# Fitting a Minibinder to a Fatty-Acid Binding Protein

A lysine, its long hydrocarbon stem tipped with a positive charge, projected from a helical patch of the target beside an isoleucine and near a phenylalanine. The target was a cytosolic fatty-acid binding protein domain from Clupeoidei, and the binder an 82-residue miniprotein.

Target sequence: MAEKFVGTWKLVKSENFEDYLKELGVGFAKRQIACKVKPSMTISVDADGTINVQTERKDMKFKLNEEFEVTTGDDRKTKNVVKLDNGVLVQRQTWEGKEMTIERELVSDKLVTKLKIGEVVAVRTFEKEA

Starting binder: ELIDEKEFARLFMEANLDREMMIELLEELLERIDRQLARSGNSRRRNRRLRRMKRFLRRLLREVRRGNMRQVRRIMRRALRQ

Predicted starting complex, target first:
């Protein structure tokens, strides 16, 4: 199930990302700069079910349905659980009594990522690198 | 809000943007500063801070446009040392 997300993905479209970052409390300068970054992301799955997500700057490793900790790029120390729900990879992230959700879904061979905090939704679309 | 030069320099260098993205970012920031300076009712202190940031970003944009990345790095390192 998670194997369909395996690959190297490049950001090709970003919608409402600055407002999402603002809702997270990310400062003005960092928001402006972050909106210009077009990251590549590599997803792999080990034989034991461990999912690896790698970018130019950090790695993240986790198993579905098992809580893990991540310090985010904007320095939040977060607790996370990732579940697979009807083909959608759903990550719930919590910190300091707050929460956000990341949903990842394949739509027409594109990796569509929705970042949700409160009423704010950002959509970031990735294409597989050929 | 206003940009701290040291914080901006750190973030800008870490982002490793290509030249076109650097130009786009700097042009957008300068447009924002100009809009803020055009508003009435700003304090003298706020306008002084805006004009200082404008000078910093304009210098940076000039060197990025010239492709003078050695000078861009020098400007950023100086800002980091403040």
């Amino acid at each position: 199930m998670a194997e369909k997300f395996v690959g190297t993905w490049k950001l090709v479209k970003s919608e409402n990302f600055e407002d999402y970052l603002k809702e997270l409390g990310v400062g003005f300068a960092k928001r402006q700069i972050a909106c210009k970054v077009k990251p590549s992301m590599t997803i792999s799955v080990d034989a034991d079910g461990t999912i690896n997500v790698q970018t130019e700057r950090k790695d993240m490793k986790f198993k579905l349905n098992e809580e893990f900790e991540v310090t985010t790029g904007d320095d939040r120390k977060t607790k996370n659980v990732v579940k697979l729900d009807n083909g959608v990879l759903v990550q719930r992230q919590t910190w300091e009594g707050k929460e956000m959700t990341i949903e990842r879904e394949l739509v027409s061979d594109k990796l569509v990522t929705k970042l949700k905090i409160g009423e704010v939704v950002a959509v970031r679309t990735f294409e597989k690198e050929a | 809000e206003l940009i701290d030069e040291k914080e901006f320099a750190r973030l800008f260098m870490e982002a490793n943007l290509d030249r076109e993205m650097m130009i786009e970012l700097l042009e957008e920031l300068l447009e924002r500063i100009d809009r803020q300076l055009a508003r009435s009712g700003n304090s003298r202190r706020r306008n002084r801070r805006l004009r200082r940031m404008k000078r910093f970003l304009r210098r940076l944009l000039r060197e990025v446009r010239r492709g003078n990345m050695r000078q861009v790095r020098r400007i950023m390192r100086r800002a980091l040392r403040q």

Nothing was measured experimentally; all structures and binding effects were computational predictions. At each step, a script mutated the running best, initially the starting binder.

## Step 1

Binder methionine 21 was changed to alanine and glutamate 24 to glutamine. Both had rested against target Lys36, the glutamate forming a salt bridge. The predicted verdict was improved binding, and both mutations were carried forward. Ala21 still met the lysine, while Gln24 only grazed it. Reduced crowding may have outweighed the lost bridge, but neither mutation was tested alone.

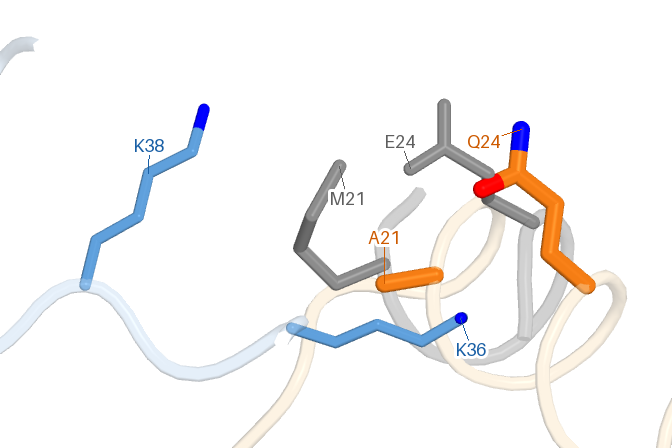
Methionine 21 to alanine and glutamate 24 to glutamine (old side chains gray, new orange) beside target Lys36 and Lys38 (blue). Throughout, dashed lines are the polar contacts of just the one model drawn; the text follows the consensus of the predictions, so the two can differ.

## Step 2

Glutamine 24 reverted to glutamate beside target Lys36, and arginine 32, touching target Phe28 near the like-charged Arg31, became histidine. The computed consequence for complex formation was negligible, so the running best stayed. The salt bridge returned, and His32 kept the phenylalanine contact without the charge conflict. These seemingly favorable contacts did not explain the tie.

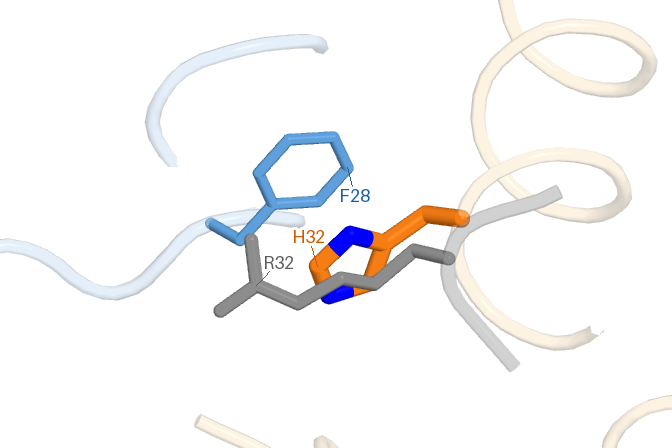
Arginine 32 to histidine beside target Phe28.

## Step 3

Two loop residues changed: isoleucine 3, against target Ala29, to phenylalanine, and leucine 17, against target Lys36 and Val37, to threonine. So edited, the binder was predicted to bind far less strongly. Phe3 additionally reached target Phe28, but Thr17 scarcely met the lysine, and binder Glu7 lost its bridge to target Lys30. The added aromatic contact apparently could not repay these losses.

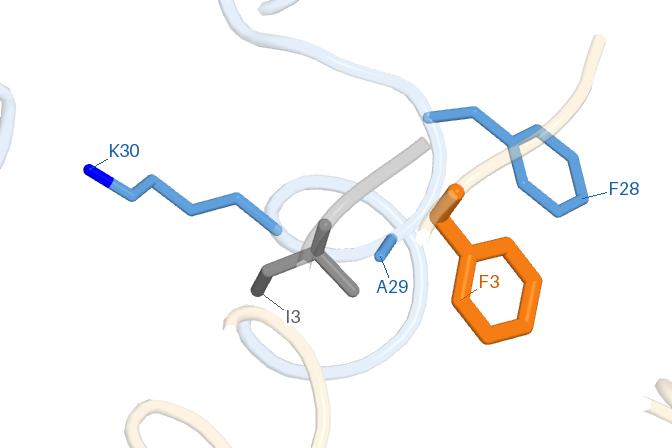
Isoleucine 3 to phenylalanine beside target Phe28, Ala29 and Lys30.

## Step 4

Leucine 25, nestled among target Gln32, Ile33 and Lys36, was changed to arginine, and arginine 32, against target Phe28, to glutamine. The modelled binder held far worse than the running best. No reliable arrangement emerged, possibly because a charge at position 25 suited neither the nonpolar isoleucine nor the positive lysine.

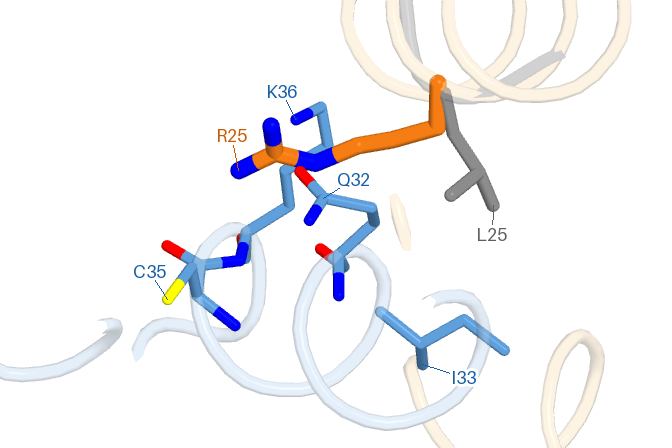
Leucine 25 to arginine, overlaid on the earlier pose beside target Gln32, Ile33 and Lys36.

## Step 5

Alanine 15, grazing target Ile33 and Val37, was changed to leucine, and arginine 32, against target Phe28, to methionine. The pair appeared to impair predicted binding severely. The binder could not be placed with confidence; perhaps position 15 lacked room for a larger side chain.

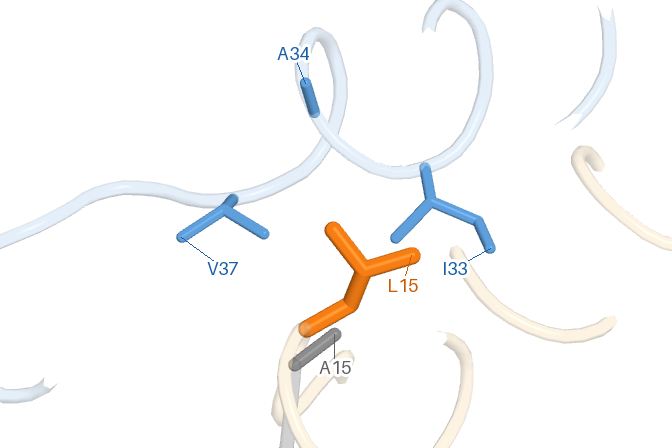
Alanine 15 to leucine, overlaid on the earlier pose beside target Ile33, Ala34 and Val37.

## Step 6

Glutamate 14, paired with target Arg57, was changed to threonine, and leucine 17, against target Lys36 and Val37, to phenylalanine. The computed verdict was greatly reduced binding. Thr14 merely brushed target Glu56, while Phe17 added contact with target Ile33. The missing salt bridge, the ring's bulk or both were plausible causes.

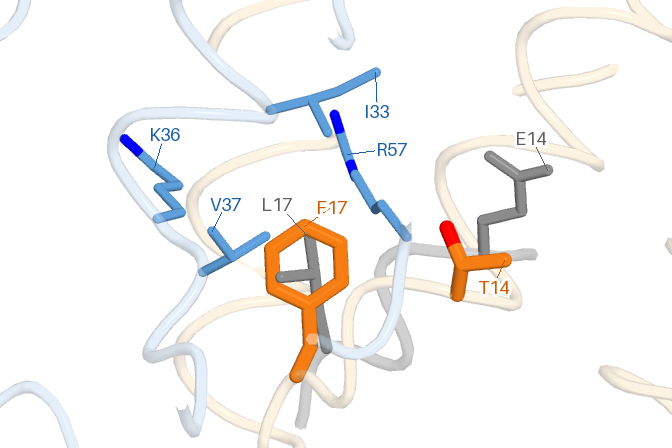
Glutamate 14 to threonine and leucine 17 to phenylalanine beside target Ile33, Lys36, Val37 and Arg57.

## Step 7

In the second helix, alanine 21, against target Lys36, was changed to leucine, and leucine 29, against target Phe28 and Ala29, to arginine. The predicted consequence was a large loss of binding. No dependable complex resulted. Arginine probably suited that nonpolar patch poorly, and Leu21 may have crowded the lysine.

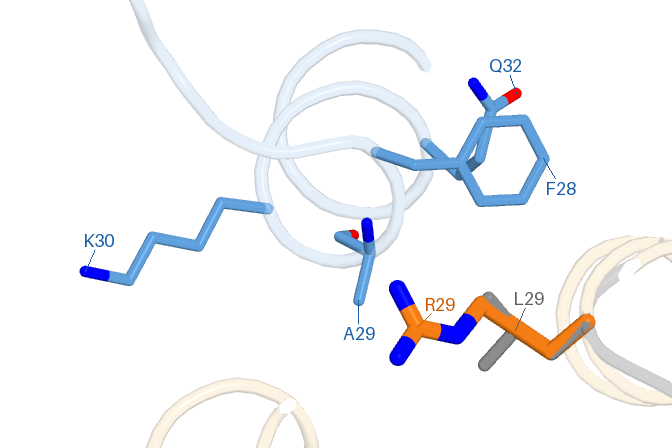
Leucine 29 to arginine, overlaid on the earlier pose beside target Phe28 and Ala29.

## Step 8

Glutamate 7, bridged to target Lys30, was changed to isoleucine, and leucine 17, against target Lys36 and Val37, to tryptophan. With these mutations, the binder was expected to bind much more weakly. Its placement became uncertain. Isoleucine could not form the salt bridge, and tryptophan may have been too large for the loop's niche.

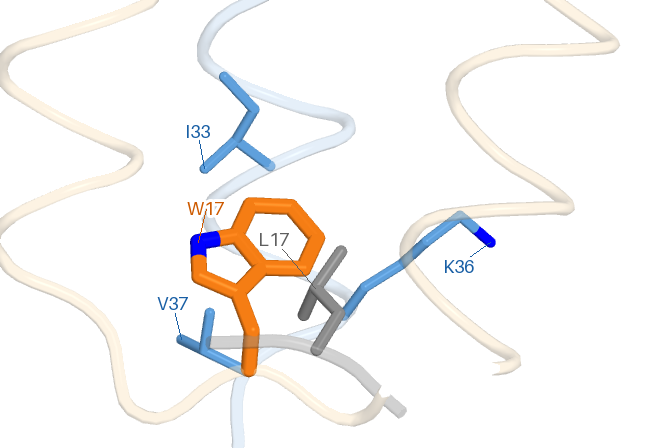
Leucine 17 to tryptophan beside target Ile33, Lys36 and Val37.

## Step 9

Glutamine 24, skimming target Lys36, was changed to leucine, and leucine 25, among target Gln32, Ile33 and Lys36, to methionine. This variant was predicted to stick far worse than the running best. It found no convincing position, suggesting that shape or polarity mattered here beyond simple hydrophobicity.

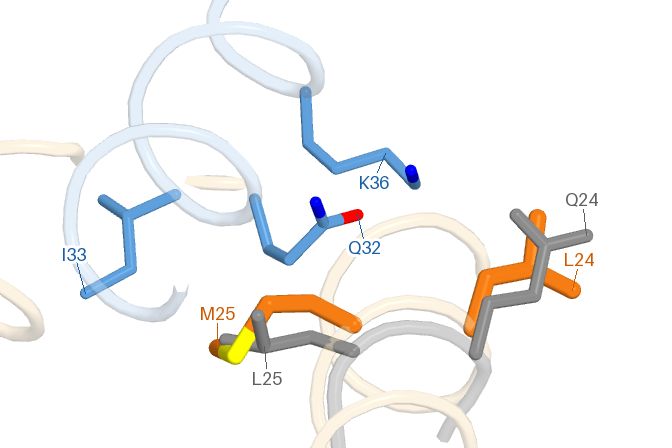
Glutamine 24 to leucine and leucine 25 to methionine beside target Gln32, Ile33 and Lys36.

## Step 10

Leucine 17, against target Lys36 and Val37, was changed to isoleucine, and leucine 29, against target Phe28 and Ala29, to tryptophan. The mutations appeared to weaken modelled binding greatly. Both positions kept their partners and binder Gln24 gained a hydrogen bond, but binder Glu7 and Phe8 lost their contacts with target Lys30 and Ile33, respectively. The new shapes may have displaced the first helix.

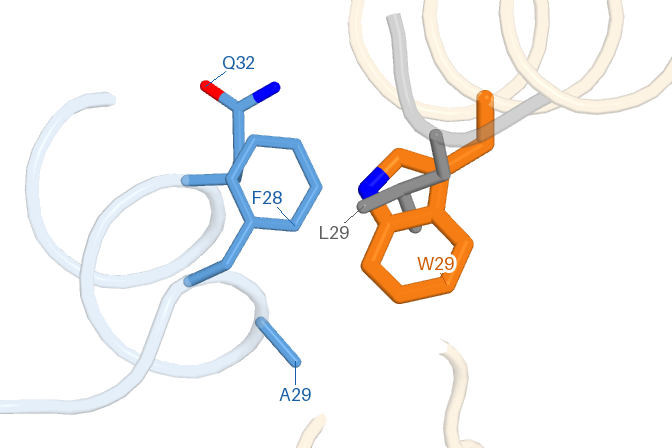
Leucine 29 to tryptophan beside target Phe28, Ala29 and Gln32.

## Step 11

Phenylalanine 8, against target Ile33, and glutamate 14, bridged to target Arg57, were each changed to aspartate. The predicted verdict was sharply reduced binding. No trustworthy arrangement remained. Asp8 put charge in place of a nonpolar contact, and the shorter Asp14 may have fallen short of the arginine.

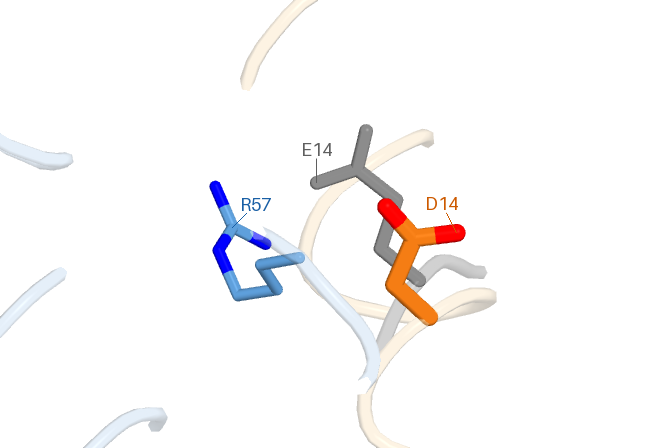
Glutamate 14 to aspartate beside target Arg57.

## Step 12

Leucine 11, against target Lys30 and Ile33, was changed to alanine, and leucine 29, against target Phe28 and Ala29, to tryptophan. The computed consequence for complex formation was a loss. Ala11 traded target Ile33 for Ala29, and Trp29 also reached target Gln32. The binder seemed to shift, gaining other contacts but breaking the salt bridges from its Glu7 and Glu14, a likely cost.

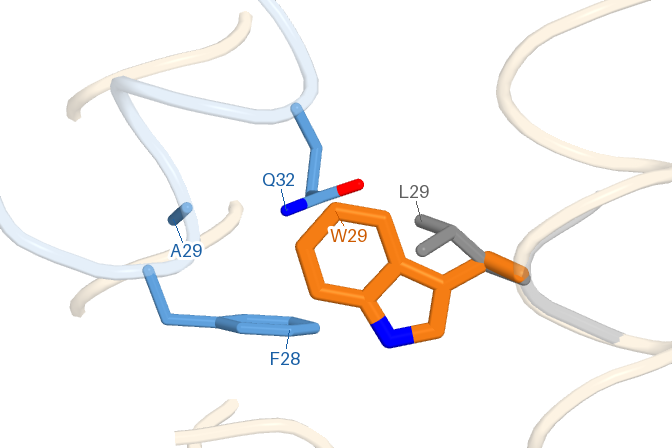
Leucine 29 to tryptophan beside target Phe28, Ala29 and Gln32, with the old binder overlaid on the new pose.

## Step 13

Glutamate 14, paired with target Arg57, was changed to leucine, and leucine 17, against target Lys36 and Val37, to glutamine. Thus altered, the binder was expected to bind far less tightly. Its position was unresolved. Both mutations plausibly mismatched their surroundings, offering hydrocarbon to a charge and an amide to a nonpolar surface.

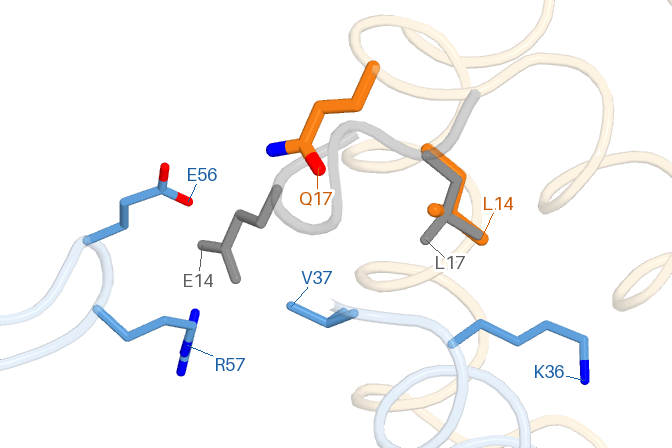
Glutamate 14 to leucine and leucine 17 to glutamine, overlaid on the earlier pose beside target Lys36, Val37 and Arg57.

## Step 14

Leucine 25, among target Gln32, Ile33 and Lys36, was changed to valine, and arginine 32, against target Phe28, to histidine. This binder was predicted to stick better than the running best, and replaced it.

Both positions kept their packing partners, and the charge conflict with target Arg31 disappeared. Binder Phe12 replaced Leu11 against target Ile33, binder Gln24 hydrogen-bonded to target Lys36, and binder Glu28 exchanged its bridge to that lysine for contact with target Gln32. The smaller valine may have let the helices settle more snugly. Histidine had brought no gain in step 2, but it had a different companion there, so the credit remained shared.

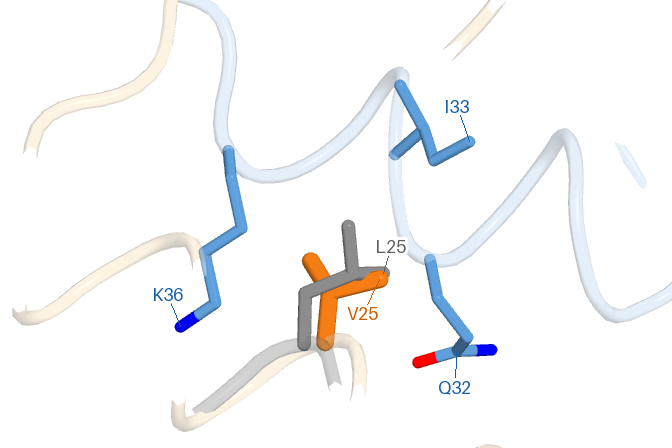
Leucine 25 to valine beside target Gln32, Ile33 and Lys36.

## Step 15

Alanine 21, against target Lys36, was changed to tryptophan, and leucine 29, against target Phe28 and Ala29, to methionine. The pair appeared to damage predicted binding badly. Both retained their neighbors, but binder Gln24 lost its hydrogen bond and Glu7 its salt bridge. Bulk beside the lysine may have unsettled the fit.

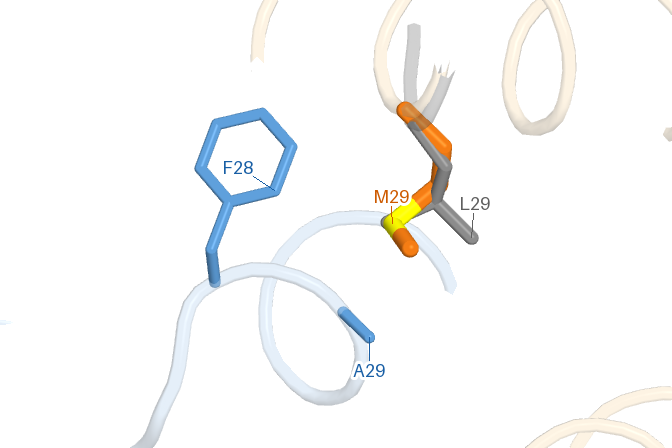
Leucine 29 to methionine beside target Phe28 and Ala29.

## Step 16

Glutamate 7, bridged to target Lys30, was changed to histidine, and leucine 17, against target Lys36 and Val37, to phenylalanine. The modelled verdict was much weaker binding. His7 touched its lysine without a bridge. Phe17 reached target Ile33, while binder Val25 left that residue and Ala21 left target Lys36, as though the ring had wedged the second helix away.

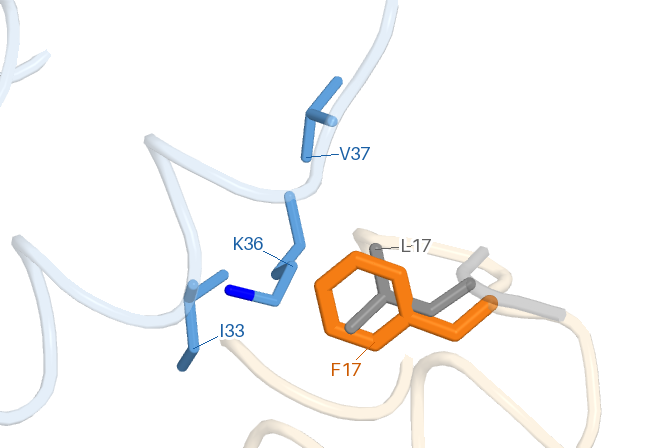
Leucine 17 to phenylalanine beside target Ile33, Lys36 and Val37.

## Step 17

Phenylalanine 8, against target Ile33, was changed to tyrosine, and leucine 11, against target Lys30, to arginine. The predicted consequence was reduced binding. Tyr8 met target Ala29 instead, Arg11 lay near the positive target Lys30 and Arg57, and binder Glu7 lost its bridge. Repulsion and altered packing probably contributed.

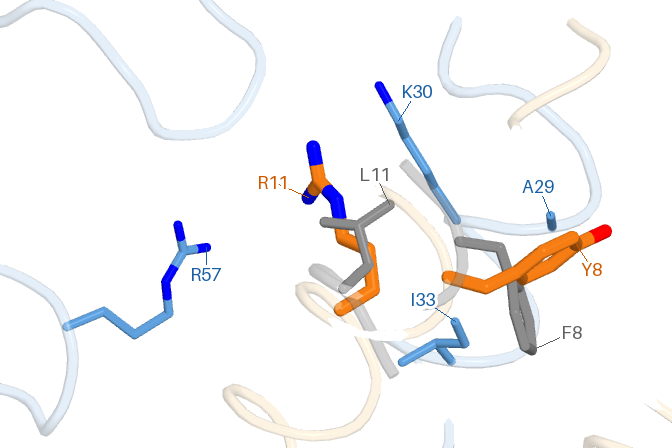
Phenylalanine 8 to tyrosine and leucine 11 to arginine beside target Ala29, Lys30, Ile33 and Arg57.

## The resulting design

The overall best combined Ala21 and Gln24 from step 1 with Val25 and His32 from step 14. It was predicted to bind better than the start, through a confidently modelled interface.

Final binder: ELIDEKEFARLFMEANLDREAMIQVLEELLEHIDRQLARSGNSRRRNRRLRRMKRFLRRLLREVRRGNMRQVRRIMRRALRQ

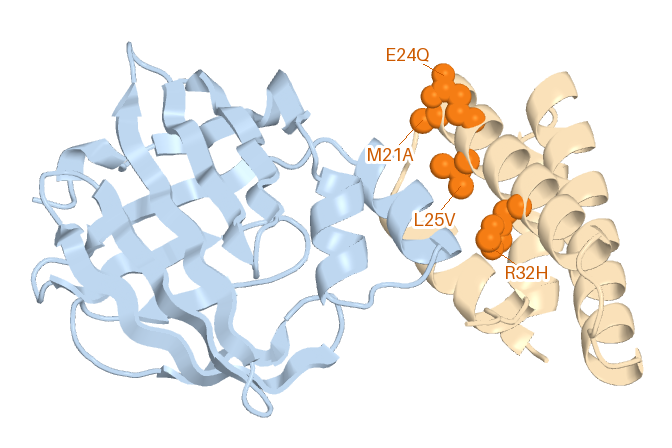
The final complex, with the target pale blue, the binder pale orange and the mutated side chains as orange spheres.

## What the target wanted

Because mutations came in pairs, individual preferences remained inferences. The predictions favored a closely fitted nonpolar face: binder Phe8, Phe12 and Val25 around target Ile33, binder Leu17 against target Lys36 and Val37, and binder Ile3 and Leu29 at target Ala29. Binder Leu29 and His32 covered target Phe28, while a small Ala21 and a hydrogen-bonding Gln24 accommodated target Lys36. Binder Glu7 and Glu14 supplied negative charges for target Lys30 and Arg57, with the uncharged Leu11 alongside.

The predictions disfavored variants that removed those glutamates, enlarged binder positions 15 or 21, replaced Leu17 or Leu29, or put charge at positions 8, 11, 25 or 29. Overall, they favored compact packing flanked by complementary charges over added bulk.